Student: The target is a tetratricopeptide repeat protein from Nocardiopsaceae.

Target sequence: MTEQHSEDCEAPRIPRPAATPEALPKAVSRITPSRLKEFDRRLVEACTEALELQRLSPLHLFCFSWAHFIEIERHPATARRLAELENMVGTGHPDTRSAVQEISRILRETDAALGR

Starting minibinder: QEARIIPLITFRLGRLDLGTVAQALQSAAADDDDDDSPEFKVFLSRLASAMLARLRRRRRRRRRR

Modelled complex:
């Protein structure tokens, strides 16, 4: 029998959703439903900005940001670690510098996992 | 690349106390510890600026109301 944090700790809660405005809110609903109001608000903001700028980039950023968020949250160990680090920064912990370094690493690794 | 990472960090940290976050990031960026690369110190400063910009926007909305 392997260590407790082996394959079971790494199992994702849901499959990776398509990075689309149709699929993303379904995933948020399943793993972090309290964020759905924020999802809807940010969608309106992205649409408004896209129209104002006459560019699609705000919509691309919106979809990518939520897909990236879900990629982290669907892996329980990663989500838990990132929450700890965010709390350190949010409370002004003396190790904020190292916390930001690790947050950045996790975000870069997640970006790579999404094919970037 | 840091251009992509700053919006992602801002996205995740945006639900926190932005004043506390910005202050902590500014302190970390101002540290004369020579261990950190110049790029990382610039990154911390840019992130702190992003947090303050978000906080300032929130405060302008309150003033206009």
């Amino acid at each position: 029998m392997t260590e407790q944090h082996s394959e079971d700790c790494e199992a994702p809660r849901i499959p990776r959703p398509a990075a689309t405005p149709e699929a993303l809110p379904k995933a948020v609903s399943r793993i972090t439903p309290s964020r759905l109001k924020e999802f809807d608000r940010r969608l309106v903001e992205a649409c408004t900005e896209a129209l104002e700028l006459q560019r699609l980039s705000p919509l691309h950023l919106f979809c990518f940001s939520w897909a990236h968020f879900i990629e982290i949250e669907r892996h329980p160990a990663t989500a838990r670690r990132l929450a700890e680090l965010e709390n350190m920064v949010g409370t002004g912990h003396p190790d904020t510098r190292s916390a930001v370094q690790e947050i950045s690493r996790i975000l870069r690794e997640t970006d790579a996992a999404l094919g970037r | 690349q840091e251009a992509r990472i700053i919006p992602l960090i801002t996205f995740r940290l945006g639900r926190l106390d932005l004043g506390t976050v910005a202050q902590a990031l500014q302190s970390a960026a101002a540290d004369d510890d020579d261990d950190d690369s110049p790029e990382f110190k610039v990154f911390l400063s840019r992130l702190a600026s992003a947090m303050l910009a978000r906080l300032r926007r929130r405060r302008r909305r309150r003033r206009r109301r």

Every gain, loss or tie discussed here, like every structure, is computed rather than measured.

What is the net effect on binding of R12Y?

Tutor: Essentially none is predicted, so the starting design remains the baseline. Binder Arg12 forms salt bridges with target Glu73 and Glu86 while lying against Phe69, Ile72 and Leu82. Tyrosine gives up the bridges but keeps that packing, reaches Leu107, and hydrogen-bonds to His68 and the nearby backbone. The new contacts may offset the lost charge pairing.

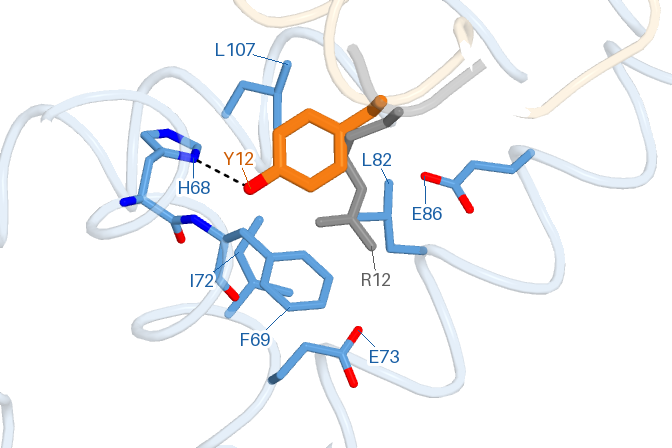
R12Y, with the old side chain gray, the new one orange, and target residues including His68, Glu73 and Glu86 blue. Here and below, any dashes link polar atoms that lie close in one sampled model; the discussion ignores those that don't recur across predictions.

Student: Could L8V with F43L boost binding?

Tutor: No, predicted binding falls sharply. Binder Leu8, in the first helix, rests on target Phe64, Ser65 and His68; the shorter valine loses Ser65 and picks up Leu107. In the binder's third helix, position 43 loses a faint contact with target Val100. Both side chains shrink, which may loosen the fit, but neither change is tested alone.

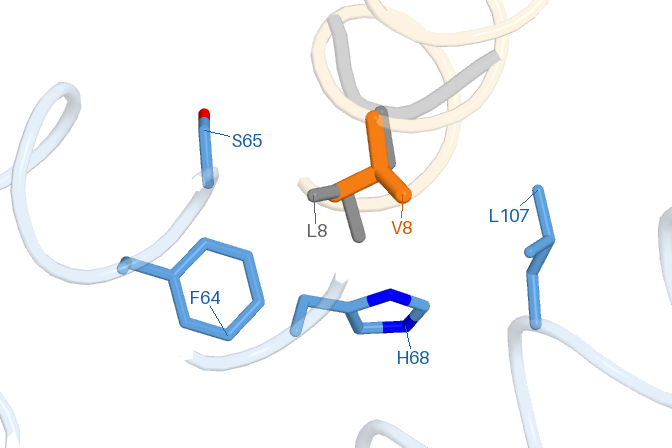
L8V beside target Phe64, Ser65, His68 and Leu107.

Student: Is binding enhanced in the R15P variant?

Tutor: No, it is predicted to diminish. Arg15, in a binder loop, lies against target Arg35 despite their like charges. Proline removes that repulsion but only grazes Arg35. Lost packing or a more constrained backbone may outweigh the relief.

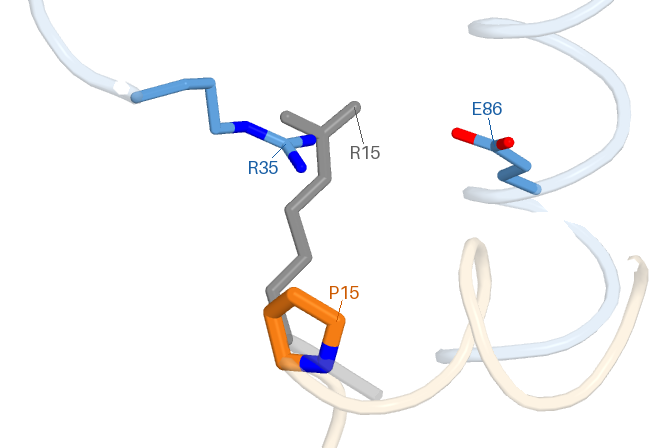
R15P near target Arg35 and Glu86.

Student: Is binding preserved with L8F and L13Y?

Tutor: No, it is predicted to be greatly reduced. In the baseline, binder Leu8 meets the target helix bearing Phe64 and His68, and binder Leu13 touches target Glu86. The larger rings may crowd these sites, but the variant cannot be placed reliably, so its contacts are unknown.

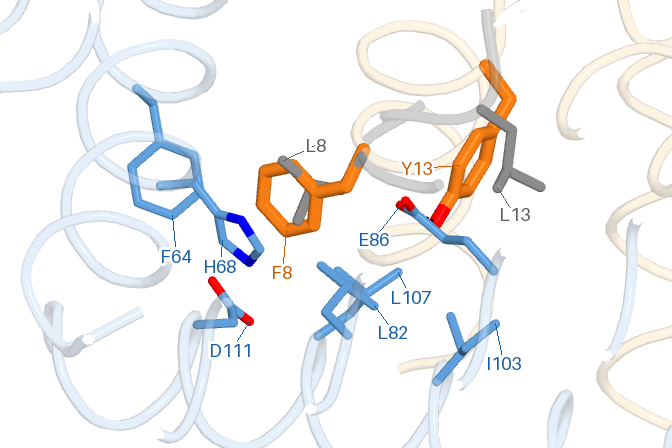
L8F and L13Y among target residues including Phe64, His68 and Glu86.

Student: Rate I5L as positive, negative or null for affinity.

Tutor: Positive, by prediction, and it joins the baseline. Ile5, in the binder's first helix, sits against target Leu107 and Arg108. Leucine keeps both and also reaches Ser104. Branching farther from the backbone may fit this surface better, and leucine generally suits helices well.

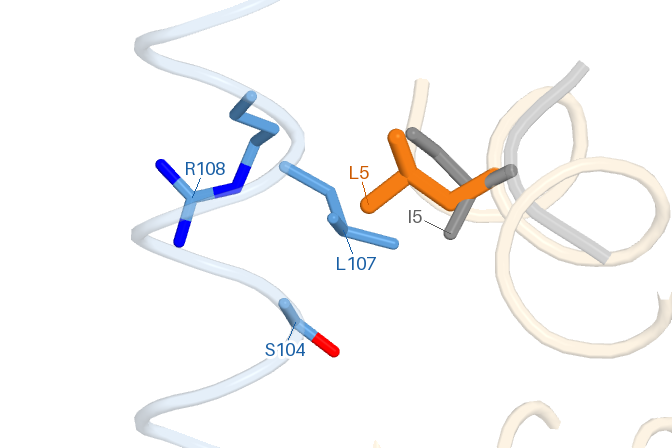
I5L beside target Ser104, Leu107 and Arg108.

Student: L16I: keep or toss, binding-wise?

Tutor: Toss; modelled binding is far worse. Leu16, in the binder's loop, only brushes target Glu86 and Gly90, whereas isoleucine sits more firmly on Gly90. That does not explain the loss, though branching next to the backbone might strain the loop.

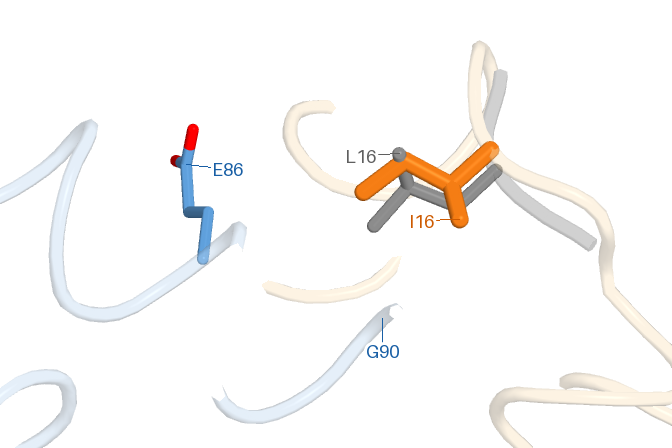
L16I near target Glu86 and Gly90.

Student: What is the net effect of adding F11Y and R61E to the baseline?

Tutor: A large predicted loss, with no dependable bound arrangement. Phe11, in the binder's first helix, nestles among target Arg42, Ser65, Trp66 and Phe69, where an added hydroxyl may fit poorly. Binder Arg61 skims target Glu45, so glutamate there could bring repulsion. Either change could be responsible.

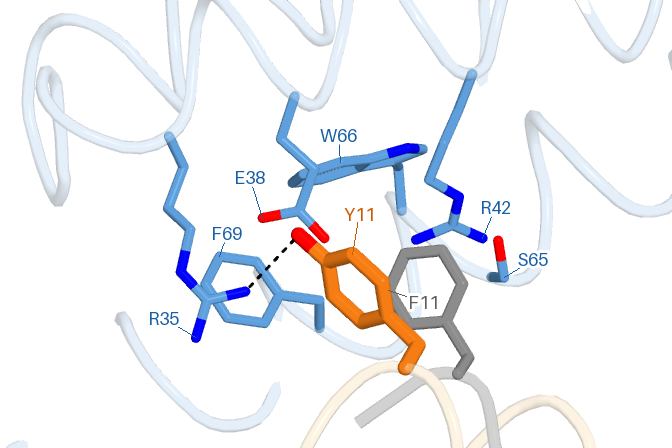
F11Y among target residues including Arg42, Ser65, Trp66 and Phe69.

Student: Could R15I with L25N strengthen binding?

Tutor: No, it is expected to weaken greatly, and where the binder sits becomes uncertain. The variant replaces the loop arginine that leans on target Arg35, along with a second-helix leucine lightly touching target Val89, Thr96 and Val100. Polar asparagine may suit those largely nonpolar surroundings poorly, but its share of the loss is unknown.

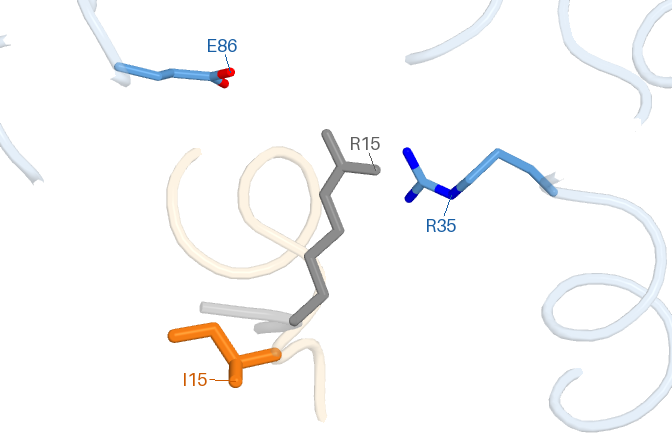
R15I near target Arg35 and Glu86.

Student: Does F11H enhance binding?

Tutor: No, predicted binding is much diminished. Histidine gains a hydrogen bond to target Arg42 and stays against Ser65, but loses phenylalanine's contacts with Trp66 and Phe69. A smaller, more polar ring seems a poor match for this aromatic patch.

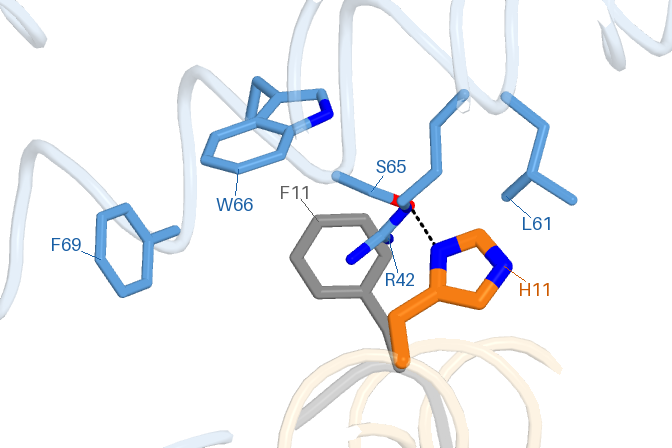
F11H with target Arg42, Leu61, Ser65, Trp66 and Phe69.

Student: Is binding preserved in the R12M variant?

Tutor: No, the prediction is a steep drop, without a trustworthy structure of the complex. Methionine is long and flexible like binder Arg12, but cannot form its salt bridges to target Glu73 and Glu86. Since tyrosine is tolerated and makes hydrogen bonds, this position may need polar anchoring alongside packing, though not necessarily a charge.

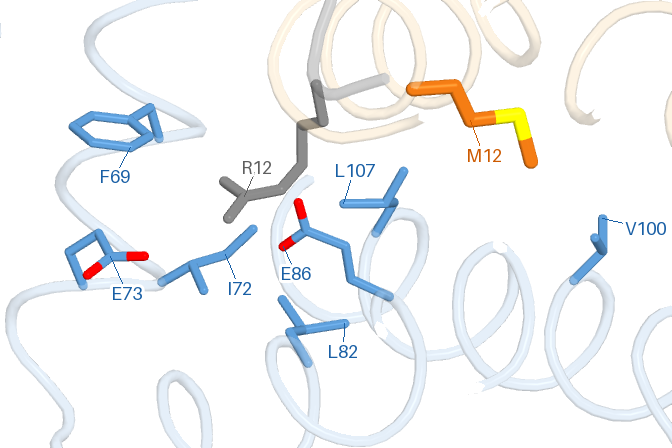
R12M among target residues including Phe69, Glu73, Leu82 and Glu86.

Student: How would you rate A24N with D34S for affinity?

Tutor: Positive, according to the prediction, and both enter the baseline. In the binder's second helix, Ala24 touches target Thr96; asparagine instead hydrogen-bonds to the backbone of target Val89 and Gly90 and rests against Gly92. Binder loop residue Asp34 has no steady partner, while serine hydrogen-bonds to target Arg97. Either set of polar contacts could account for the gain.

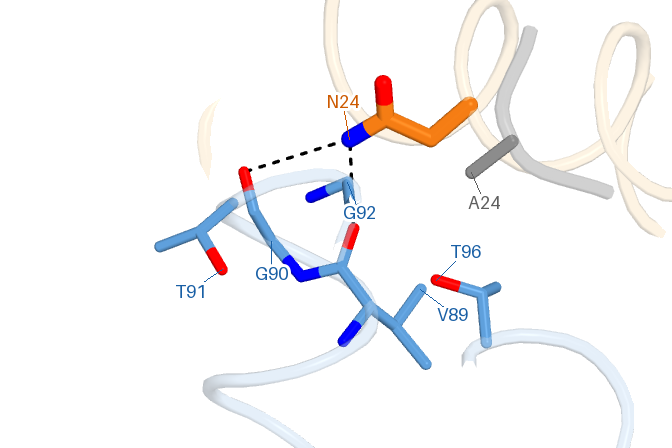
A24N beside target Val89, Gly90, Thr91, Gly92 and Thr96.

Student: T20S with V21M: keep or toss?

Tutor: Toss; computed binding worsens greatly. In the binder's second helix, serine grazes target Gly90 as threonine does, while methionine presses on Val89 and Gly90, which valine hardly reaches. Elsewhere some polar contacts appear, but binder Arg12, Arg15 and Ser34 lose packing against the target. The longer methionine may shift the binder, though the serine could also matter.

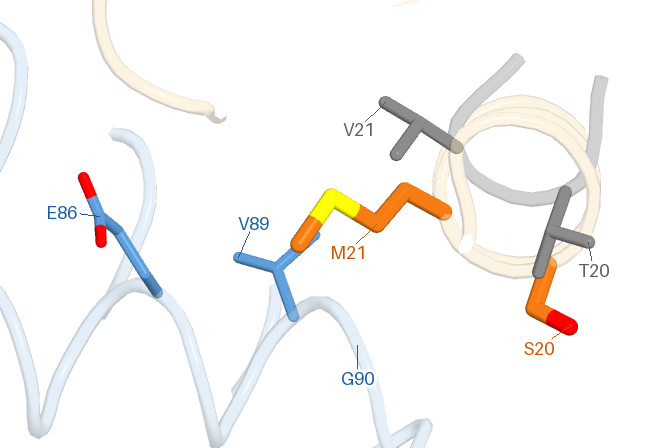
T20S and V21M near target Glu86, Val89 and Gly90.

Student: Is binding enhanced by F11H together with N24S?

Tutor: No, it is predicted to fall a long way. Binder Ser24 still hydrogen-bonds to the target backbone, keeping Val89 and exchanging Gly90 for Gly92. Here binder His11 retains phenylalanine's neighbors and hydrogen-bonds to target Trp66, so the contacts do not readily explain the loss. Histidine also fares badly alone, suggesting that the ring's nonpolar character matters beyond which residues it touches.

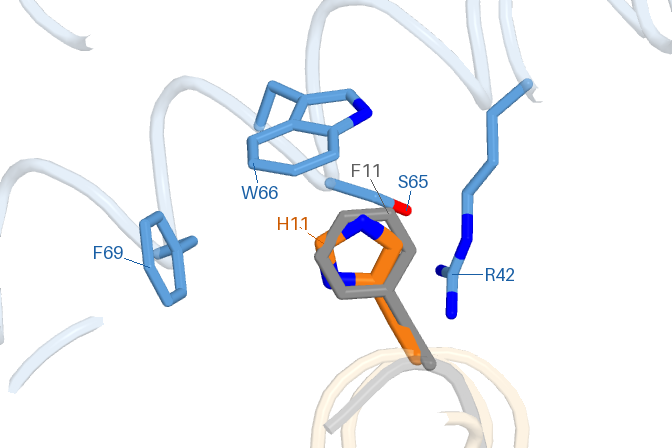
F11H with target Arg42, Ser65, Trp66 and Phe69.

Student: Is binding preserved with E2A and G14Q?

Tutor: Yes, predicted binding is essentially unchanged, and the baseline stays as it is. Both are binder loop positions. Position 2 has no steady target contact either way. Gly14 scarcely meets target Arg42, whereas glutamine lies against it and forms a hydrogen bond. That bond may only repay the cost of displacing water and ordering a flexible side chain.

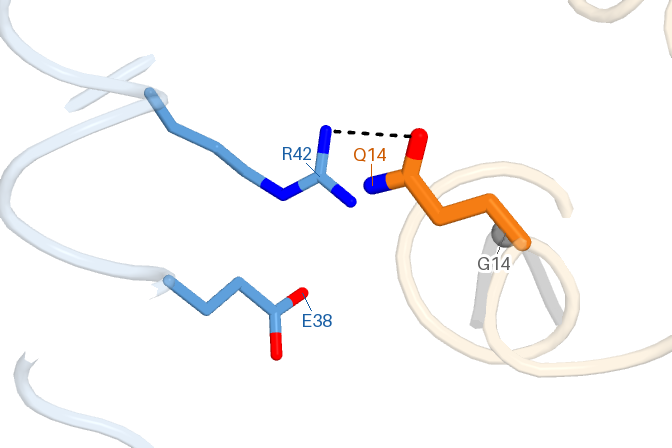
G14Q beside target Glu38 and Arg42.

Student: Is L13Y with A29Q positive, negative or null for affinity?

Tutor: Strongly negative in the prediction, with no reliable placement on the target. Binder Leu13 contacts target Glu86, while binder Ala29, in the second helix, has no steady target contact. Both variants carrying L13Y fare badly, which casts suspicion on the bulky tyrosine, but each includes another change.

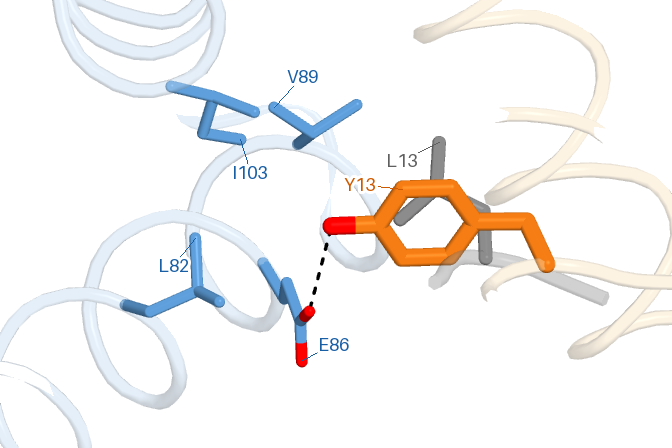
L13Y among target Leu82, Glu86, Val89 and Ile103.

Student: R4L with A28L: keep or toss?

Tutor: Keep; predicted binding improves, and both join the baseline. Arg4, in the binder's first helix, forms a salt bridge with target Asp111 but sits close to the like-charged Arg116. Leucine trades these for target Phe64. In the binder's second helix, Leu28 keeps alanine's contact with target Arg97 and adds Thr96. Elsewhere, binder Glu2 gains a salt bridge to target Arg108, while binder Arg12 and Asn24 give up some contacts. Added nonpolar packing and reduced repulsion may both help, but neither change is isolated.

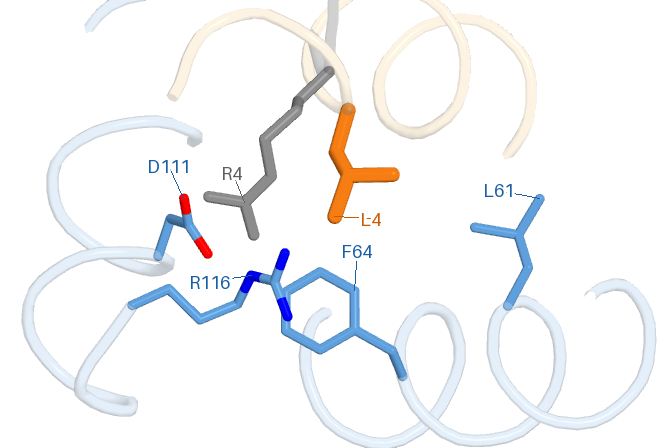
R4L with target Leu61, Phe64, Asp111 and Arg116.

Student: Which design is best overall?

Tutor: The one carrying R4L, I5L, A24N, A28L and D34S. It is predicted to bind far better than the start, with a confidently modelled interface.

Final sequence: QEALLIPLITFRLGRLDLGTVAQNLQSLAADDDSDDSPEFKVFLSRLASAMLARLRRRRRRRRRR

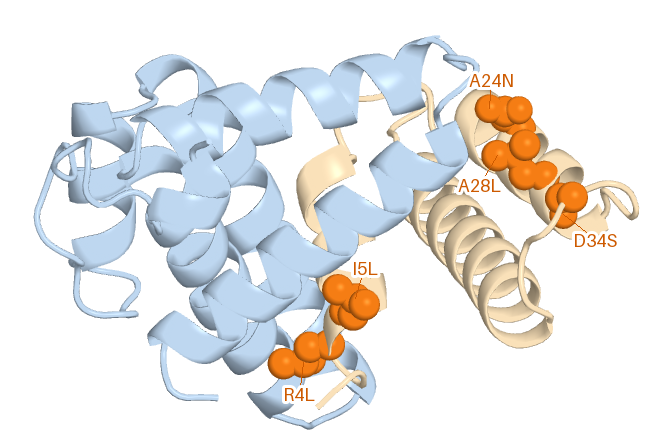
The final complex, with the target pale blue, the binder pale orange and side chains that differ from the start as orange spheres.

Student: What does this target want from a binder?

Tutor: The predictions favor a largely nonpolar face on the binder's first helix: Leu4 and Leu8 against target Phe64, Leu5 against target Ser104, Leu107 and Arg108, and Phe11 beside target Trp66 and Phe69. Binder position 12 seems to need both packing and polar bonds, from arginine reaching target Glu73 and Glu86 or tyrosine reaching His68.

Around target Arg97, the favored binder offers Leu28 and Phe40 for packing and Asp31 and Asp36 for salt bridges. Binder Asn24 and Ser34 are favored as a pair, though neither is a main contact in the final complex. Leu4 and Leu28 are likewise supported only together.

The predictions argue against histidine at binder position 11, methionine at 12, proline at 15 and isoleucine at 16. Less certainly, because other changes accompany them, they disfavor resizing Leu8, enlarging Leu13 or Val21, and making Leu25 polar. They favor preserving the nonpolar fit, since an extra hydrogen bond alone does not ensure a gain.